# Mutating a nanobody against TraE

The target is the type IV conjugative transfer system protein TraE from Acinetobacter baumannii.

Target sequence: VLARSVKTIIKPSDNSGPTYILGSTSANKEYYLDFSNYVINYLFNVTPINVSKNFEKILGITCEPSFPQIQKYLSQSEAQIKREGLTSVWSSSGAFTFQEADKAITIEGTRKTYLADRLVSEKSQKIQTKFVMSKGTICLYSLNEVKDEIATQ

Starting nanobody, numbered sequentially rather than by an antibody scheme: AVQLQASGGGFVQPGGSLRLSCAASGFKNSPLLMGWFRQAPGKEREFVSAINLRGTTTYYADSVKGRFTISRDNSKNTVYLQMNSLRAEDTATYYCAANDDPFFLPDDPDFYDYWGQGTQVTVSS

Predicted starting complex, target first:
């Protein structure tokens, strides 16, 4: 018996970016990576002016079971950014890892936080996103900072 | 070097009161969030209370609402936890914690980068 899987191939018209391969329950690494970068950029490249719209885009792609947790995190962060007048800037290092079993992407980068023009925090971070793919639709299932424990690693 | 020094713990009867203090030093600016966690032997560390930089937003665990009050004096870079109507279940080591990052959940210890040594609170009849 020949089983047939339906895949969608998306290729940029000018051939300038990666080819995406989408199935009903999975996609290629490049799709997950670009979606991860999309989420992290909307999360960490924020000012008091754009934070509400940025976080709406993240929530718009959040899986239903994860929505209360992610909404709580985003709401608290948005309130702080607006109330204190903070700007956050994310710079990816380009380094990443992909764990196929969990559809998890870990991206490394640096996040800077400013109060007015003054730098008040600079962190090197690893940010892990996990996705669920169902019926050809992707959603964000989890968003975590990965913190290394030197003594246990 | 950033340091958080917690003090004010002690032994108290049920229904009594204690006031904890946490003095922060070594921060370039005042921390954006300061809070208290507690841990009883054999239990996981649990959130108690937190307060933002301006002192205008406070957070409390449901178990302490109405009994505990957090406050902050930025001229001394110190946060206080007034604990009233103490119960045996409040017995724990109380840890002060701080965060200078606007991306947080106030009740999640993973979002606090700086921790004090703790001060013991014992409530016993």
């Amino acid at each position: 018996v020949l089983a047939r899987s339906v895949k969608t191939i998306i290729k940029p018209s000018d051939n300038s970016g990666p080819t995406y391969i989408l199935g009903s329950t999975s996609a290629n690494k490049e799709y997950y990576l670009d979606f991860s970068n999309y989420v992290i950029n909307y999360l960490f490249n924020v000012t008091p002016i754009n934070v509400s719209k940025n976080f709406e885009k993240i929530l718009g792609i959040t899986c239903e079971p994860s929505f209360p947790q992610i909404q709580k995190y985003l709401s608290q962060s948005e309130a702080q950014i607006k109330r204190e007048g903070l700007t956050s800037v994310w710079s990816s290092s380009g380094a990443f890892t992909f764990q196929e079993a969990d559809k998890a992407i870990t991206i490394e980068g640096t996040r800077k936080t400013y109060l007015a023009d003054r730098l008040v925090s600079e962190k090197s971070q690893k940010i892990q996103t996990k996705f669920v793919m169902s019926k050809g639709t992707i959603c964000l299932y989890s968003l975590n900072e990965v913190k290394d424990e030197i003594a246990t690693q | 070097a950033v340091q958080l020094q917690a003090s004010g713990g002690g032994f108290v009867q049920p229904g009594g009161s204690l006031r904890l203090s946490c003095a922060a030093s070594g921060f370039k600016n005042s921390p954006l969030l300061m809070g208290w966690f507690r841990q009883a032997p054999g239990k996981e560390r649990e959130f108690v209370s937190a307060i933002n930089l301006r002192g205008t937003t406070t957070y409390y665990a449901d178990s302490v609402k109405g009994r505990f009050t957090i406050s902050r004096d930025n001229s001394k870079n110190t946060v206080y936890l007034q604990m009233n109507s103490l119960r045996a279940e409040d017995t724990a080591t109380y840890y002060c914690a701080a965060n200078d990052d606007p991306f947080f959940l106030p009740d999640d210890p993973d979002f606090y980068d700086y921790w004090g040594q703790g001060t013991q609170v014992t409530v016993s009849s």

Nothing here is measured: all structures and binding outcomes are computed predictions.

## Round 1: F103V

In a word, the prediction for F103V is worse. The mutation replaces an aromatic ring in the binder's CDR3 with a small branched side chain. Neither the starting design nor the variant can be placed reliably on TraE, so contacts cannot explain the loss. Phe103 stays.

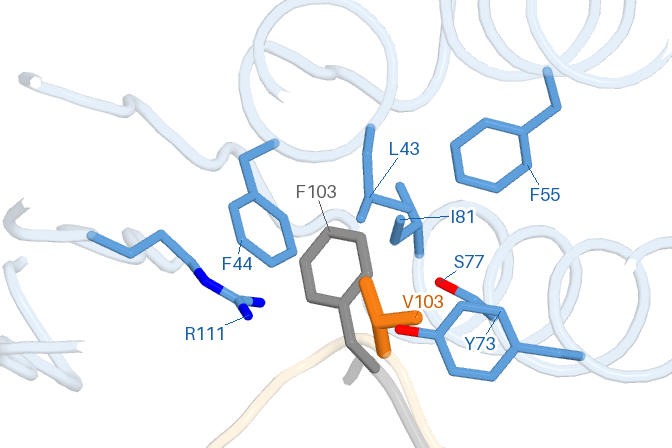
F103V, with the old side chain in gray, the new one in orange, and target residues including Leu43, Phe44, Tyr73 and Ile81 in blue. Each close-up shows one of several predicted models, with close polar atoms joined by dashes; the description keeps to bonds found in a majority of the models.

## Round 2: P102I

The sequence containing P102I is predicted to bind more loosely than the starting design. Isoleucine frees a stretch of CDR3 backbone that proline constrains, but with both binding modes uncertain, the cause remains open. Pro102 stays.

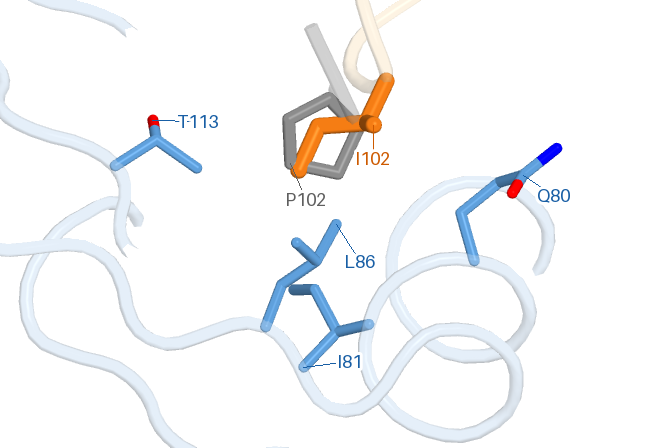
P102I beside target Gln80, Ile81, Leu86 and Thr113.

## Round 3: L32F

The L32F mutation boosts predicted affinity. The nanobody now adopts a credible position, with Phe32 in its CDR1 resting against target Leu86. The broad, nonpolar ring may cover this hydrophobic spot better than leucine can. This variant becomes the working design.

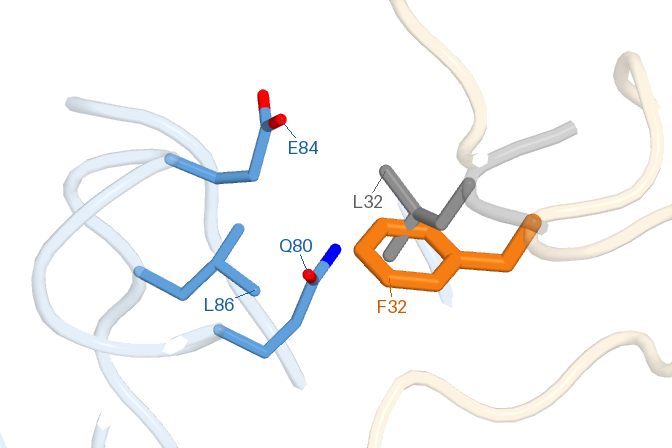
L32F with target Gln80, Glu84 and Leu86.

## Round 4: N29Y/P106W

After N29Y/P106W, the binder is expected to gain affinity over the working design. In CDR1, Asn29 only grazes target Arg118 and Val120, whereas Tyr29 lies along target Leu119, Val120 and Ser121. In CDR3, Pro106 simply rests against target Gln76, while Trp106 keeps that contact and adds backbone and side-chain hydrogen bonds to it. Unlike proline, tryptophan has both a backbone NH and a ring NH to donate.

Elsewhere, binder Asp100 gains a backbone hydrogen bond to target Ser121, and binder Phe103 reaches target Val46. Either mutation could be responsible for the gain, and both are carried forward.

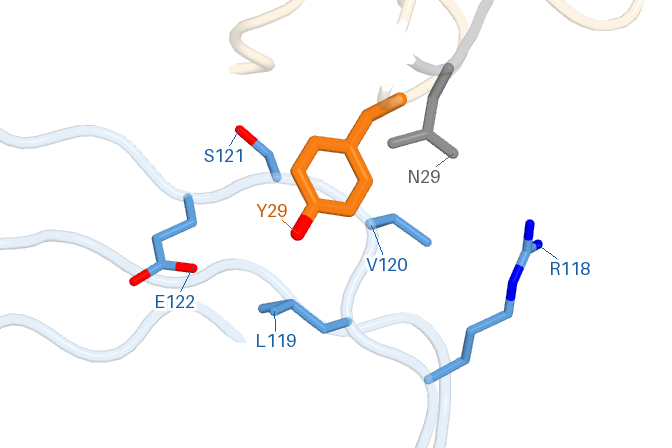
N29Y alongside the target stretch from Arg118 to Glu122.

## Round 5: L105Y/W106Q

As a variant of the working design, L105Y/W106Q is modelled as a far weaker binder. Binder Leu105 had nestled against Lys72, Tyr73 and Gln76 on a target helix, with neighboring Trp106 hydrogen-bonded to that glutamine. The variant has no dependable placement. Tyrosine may be too bulky for the leucine site, or glutamine may cover too little of the helix. Neither mutation is kept.

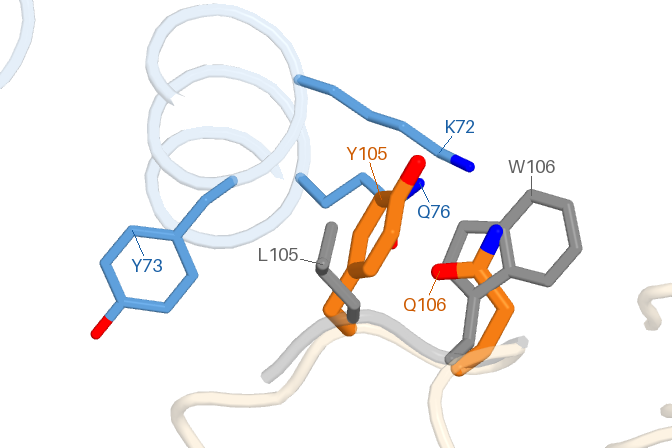
L105Y/W106Q laid onto the earlier design's pose, with target Lys72, Tyr73 and Gln76.

## Round 6: F32Y/R54N

The prediction classes F32Y/R54N as strongly affinity-reducing. In the working design, Phe32 touches target Leu86, Val120 and Ser121, and Arg54 in CDR2 forms a salt bridge with target Glu84. After the change, the binding mode is uncertain. A hydroxyl in a largely nonpolar contact could be costly, as could trading a long, positive side chain for a short, neutral one. Both mutations are dropped.

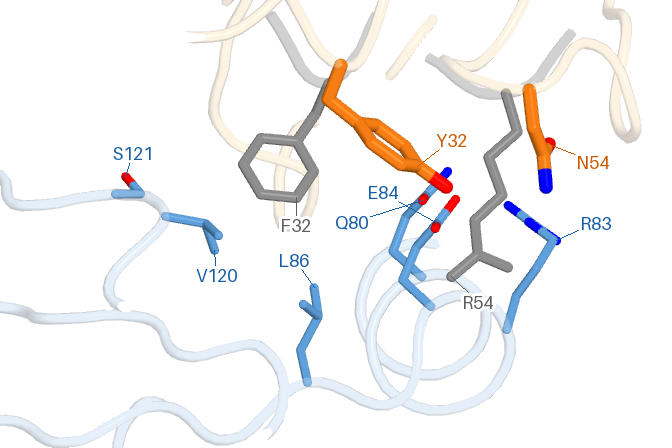
F32Y/R54N overlaid on the earlier design's pose, near target Glu84, Leu86, Val120 and Ser121.

## Round 7: L105Y/F111V

Put briefly, L105Y/F111V is predicted to be much worse. Binder Leu105 and Phe111 both lean on target Tyr73, and replacing them leaves no well-defined complex. Tyr105 has now appeared in two large losses, which casts suspicion on it without isolating it, since valine also removes an aromatic contact. The working design is unchanged.

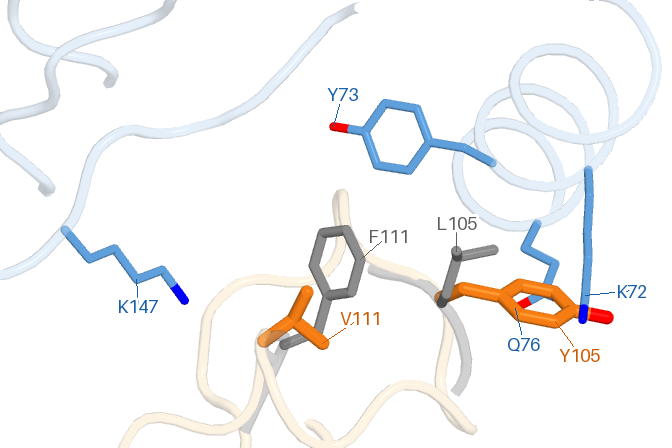
L105Y/F111V superimposed on the earlier design's pose, with target Lys72, Tyr73, Gln76 and Lys147.

## Round 8: F111Y

With F111Y, the sequence is computed to bind about as tightly as the working design. Either ring sits against target Tyr73, and the added hydroxyl gains no hydrogen bond to the target. The ring itself appears to be the useful part. Phe111 is retained.

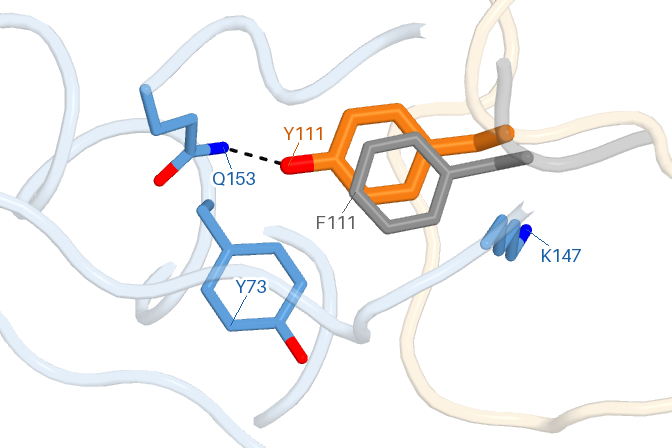
F111Y with target Tyr73, Lys147 and Gln153.

## Round 9: D100G/F104P

The D100G/F104P pair severely compromises predicted affinity. Binder Asp100 had made a backbone hydrogen bond to target Ser121, and binder Phe104 had covered target Gln80. The variant cannot be positioned with confidence. Glycine loosens a backbone and proline restricts it, so either might distort CDR3, quite apart from the loss of the ring. Neither is kept.

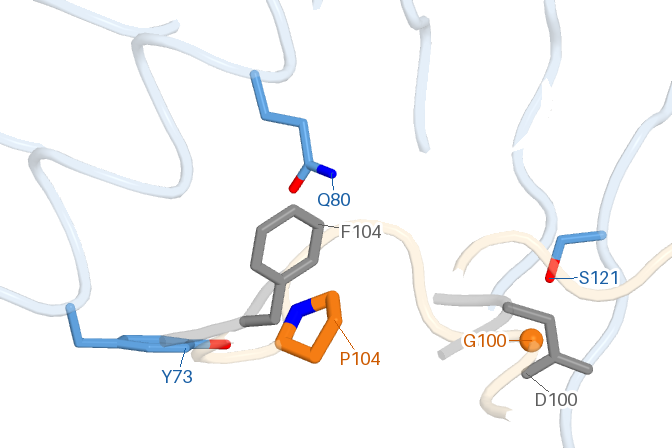
D100G/F104P with target Tyr73, Gln80 and Ser121.

## Round 10: D101N/L105R

After D101N/L105R, the binder shows a large loss in modelled affinity. Its Asp101 had formed salt bridges with target Arg111 and Lys123, although close to the like charge of target Glu145. Asparagine removes that negative charge, while arginine at binder position 105 puts a positive one where leucine had met target Lys72. Repulsion there is plausible, but the variant gives no trustworthy structure to check. Both mutations are discarded.

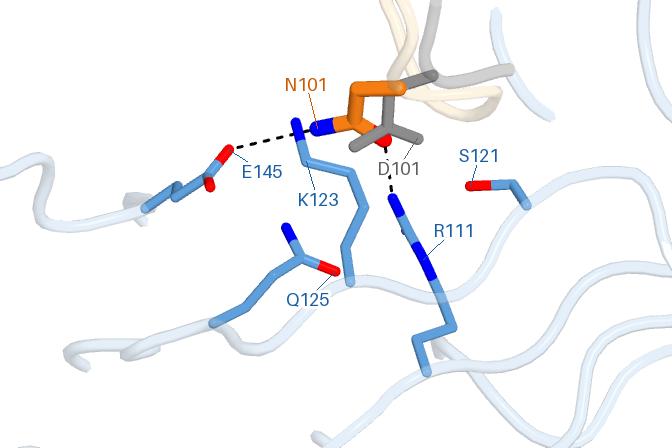
D101N among target Arg111, Lys123 and Glu145.

## Round 11: D107Y

The D107Y variant is predicted to be a far weaker binder than the working design. Binder Asp107 pairs with target Lys72 in a salt bridge, and with tyrosine there the nanobody no longer settles into a clear position. This single mutation ties the loss to position 107, though the cause could be either the missing charge or the added bulk. Asp107 stays.

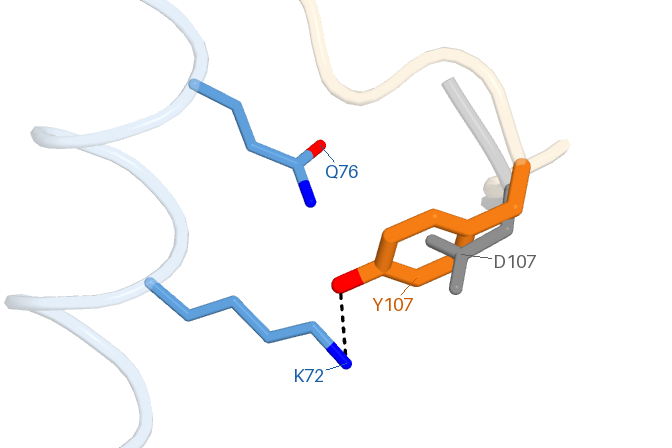
D107Y next to target Lys72 and Gln76.

## Round 12: Y59F/D101R

By prediction, Y59F/D101R falls in the strongly affinity-reducing class. Phenylalanine lacks the hydroxyl with which binder Tyr59 can hydrogen-bond to target Arg83. At binder position 101, arginine reverses the charge facing target Arg111 and Lys123. Repulsion is a reasonable inference, but the mutations are not separated and the variant's placement is unreliable. Neither is carried forward.

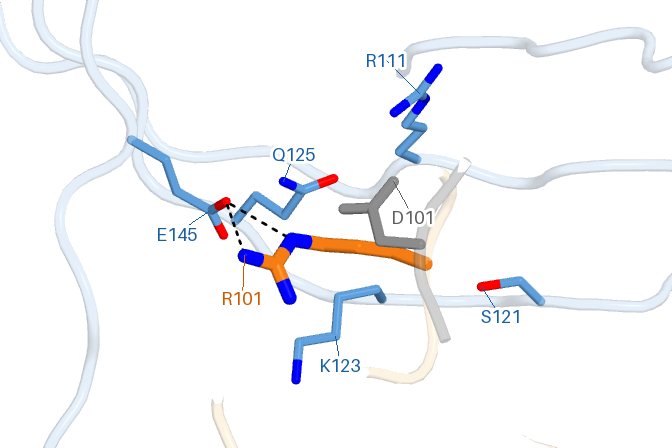
D101R with target Arg111, Lys123 and Glu145.

## Round 13: P31I/F103Y

The one-word summary of the prediction for P31I/F103Y is better. Binder Phe103 occupies a largely hydrophobic pocket whose lining includes target Leu43, Phe44, Tyr73 and Ile81. Tyr103 keeps most of these pocket contacts, loses target Val46 and adds a hydrogen bond to the backbone of target Leu43. Such a partner can offset the cost of burying a hydroxyl.

Binder position 31 makes no lasting target contact before or after, yet nearby Tyr29 gains a hydrogen bond to target Glu122, and binder Ser30 pairs backbone to backbone with target Val120. Removing proline may therefore help CDR1 align with the target strand. Binder Asp101 loses both its salt bridge to target Lys123 and its closeness to target Glu145. Both mutations enter the working design, their separate contributions unknown.

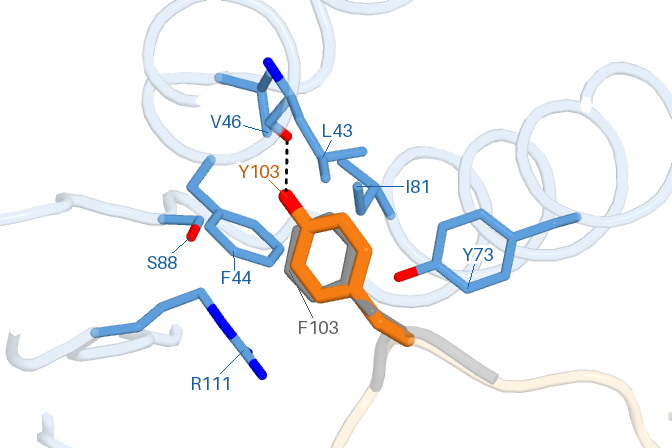
F103Y surrounded by target Leu43, Phe44, Val46, Tyr73, Ile81, Ser88 and Arg111.

## Round 14: Y29N/D101S

The sequence containing Y29N/D101S is expected to bind more tightly than the working design. Binder position 29 returns to asparagine, giving up tyrosine's broad contact along the strand but still touching target Ser121 and now hydrogen-bonding to the backbone of target Glu122. Binder Ser101 replaces the salt bridge to target Arg111 with a hydrogen bond.

Around them, binder Ser30 settles against target Val120, binder Phe32 shifts from target Val120 to Ser121, and binder Asp110 gains a backbone hydrogen bond to target Lys147. Neither mutation can be credited alone, but this design evidently needs neither a ring at 29 nor a negative charge at 101. Both are kept.

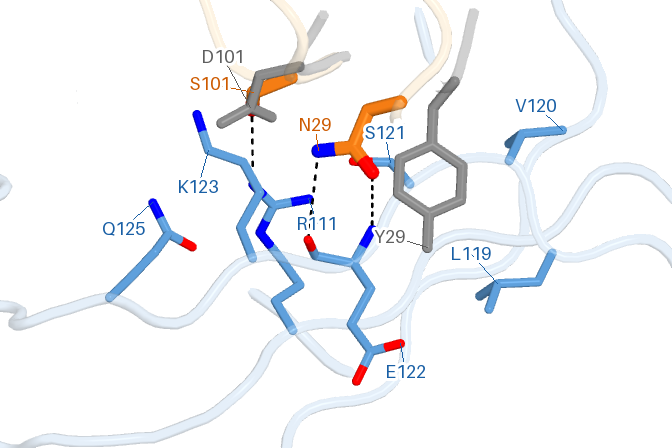
Y29N/D101S with target Arg111 and the stretch from Leu119 to Lys123.

## Round 15: N52H/W106T

The N52H/W106T mutations sharply reduce computed affinity. Binder Asn52 hydrogen-bonds to target Glu84, whereas His52 bonds to target Gln80 and Arg83. Binder Thr106 preserves the backbone hydrogen bond to target Gln76 but loses tryptophan's side-chain bond and packing.

Binder Pro102 gains contact with target Gln80, and binder Tyr103 a hydrogen bond to target Ser88. However, binder Phe32, Leu53 and Thr57 lose their packing against target Ser121, Glu84 and Arg83, respectively. The new hydrogen bonds seem not to make up for a looser fit, and the pair is dropped.

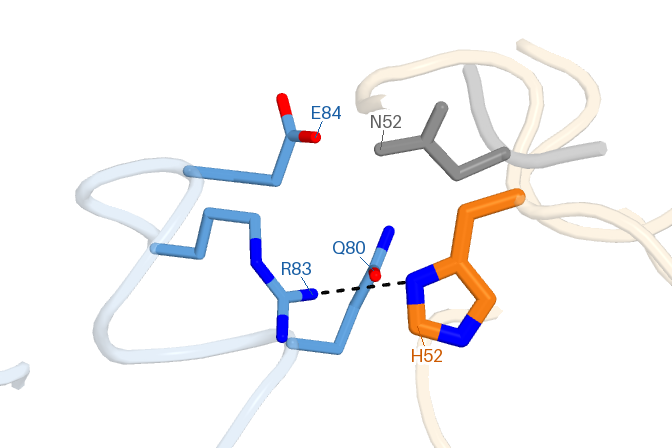
N52H facing target Gln80, Arg83 and Glu84.

## Round 16: Y59L/F104L

After Y59L/F104L, predicted affinity falls far below that of the working design. Binder Tyr59 now only brushes target Arg83, while binder Phe104 lies over target Gln80 and makes a backbone hydrogen bond to target Ser77. The variant yields no convincing complex. Leucine may be a poor substitute for the flat ring at 104, although an effect at 59 cannot be excluded. Neither mutation is kept.

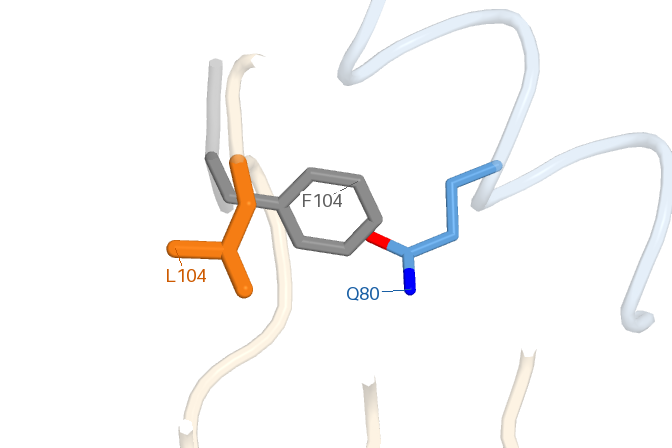
F104L beside target Gln80.

## Round 17: Y59L/W106R

As a variant of the working design, Y59L/W106R is expected to be a much weaker binder. It replaces the tryptophan that lies against and hydrogen-bonds to target Gln76, along with the tyrosine at the edge of target Arg83, and its placement is unresolved. Every replacement of binder Trp106 so far accompanies a large loss, but so does every use of Y59L, so the cause is ambiguous. The working design stands.

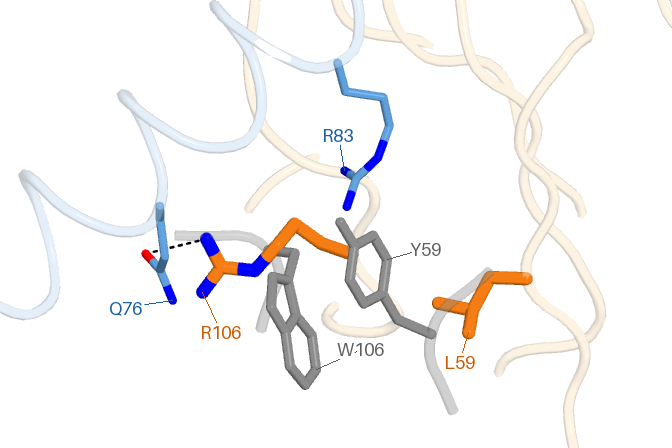
Y59L/W106R with target Gln76 and Arg83.

## Round 18: R54H/F111Y

The predicted classification of R54H/F111Y is affinity-reducing. Binder His54 still touches target Glu84 and hydrogen-bonds to it, but lacks arginine's salt bridge and its bond to the backbone of target Arg83. Binder Tyr111 keeps the contact with target Tyr73. Because F111Y alone is about neutral in an earlier design, the shorter, mostly uncharged histidine is the likelier cause. Neither mutation is adopted.

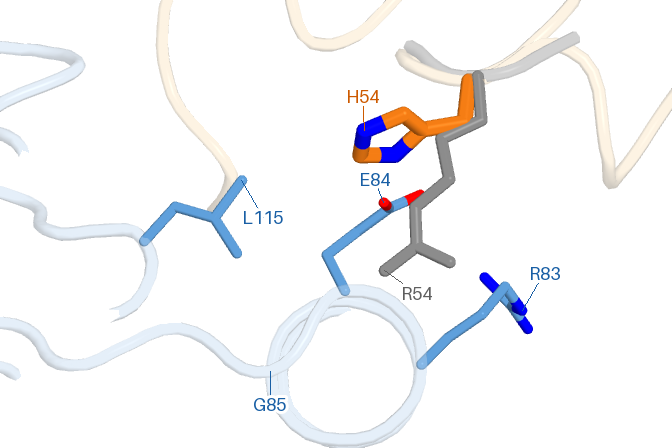
R54H near target Arg83, Glu84, Gly85 and Leu115.

## Final design: P31I/L32F/D101S/F103Y/P106W

The best design is the one from round 14. It is predicted to bind far better than the starting nanobody, with a confidently modelled interface.

Final sequence: AVQLQASGGGFVQPGGSLRLSCAASGFKNSIFLMGWFRQAPGKEREFVSAINLRGTTTYYADSVKGRFTISRDNSKNTVYLQMNSLRAEDTATYYCAANDSPYFLWDDPDFYDYWGQGTQVTVSS

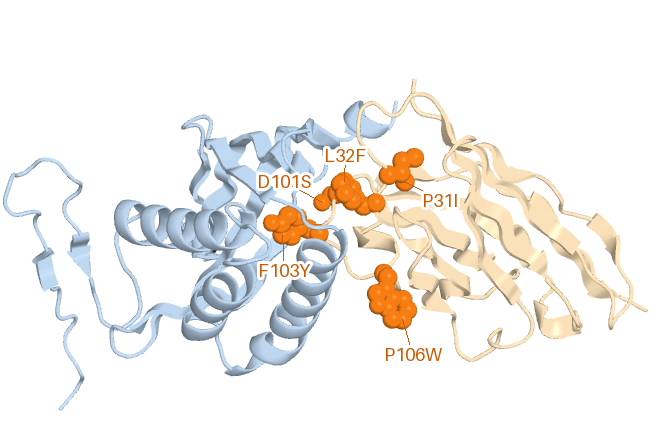
The final complex, with TraE in pale blue, the nanobody in pale orange and the side chains that differ from the start as orange spheres.

## What TraE wants from a binder

The predictions favor a CDR3 that covers the target helix around Tyr73 and Gln76 with large hydrophobic side chains. At its center, binder Tyr103 fills the pocket by target Leu43, Phe44 and Ile81 and hydrogen-bonds to the backbone there. The favored neighbors are proline at 102 against target Leu86, phenylalanine at 104 over Gln80, leucine at 105 beside Lys72, tryptophan at 106 on Gln76, and phenylalanine or tyrosine at 111 against Tyr73.

In CDR1, they favor phenylalanine at 32 against target Leu86, with small polar residues at 29 and 30 bonding to the backbone of the target's Val120 to Glu122 strand. In CDR2, asparagine at 52 and arginine at 54 suit target Glu84. Serine at binder position 101 suffices for target Arg111, while binder Asp100 and Asp113 pair with target Lys123. Aspartate is also favored over tyrosine at 107, although its salt bridge to target Lys72 is not among the final contacts.

The predictions argue directly against valine at 103 and isoleucine at 102. With less certainty, because the evidence comes from paired mutations, they also disfavor positive charge at 101 or 105, tyrosine at 32 or 105, shorter neutral residues at 54, and removing the aromatic rings at 104, 106 or 111.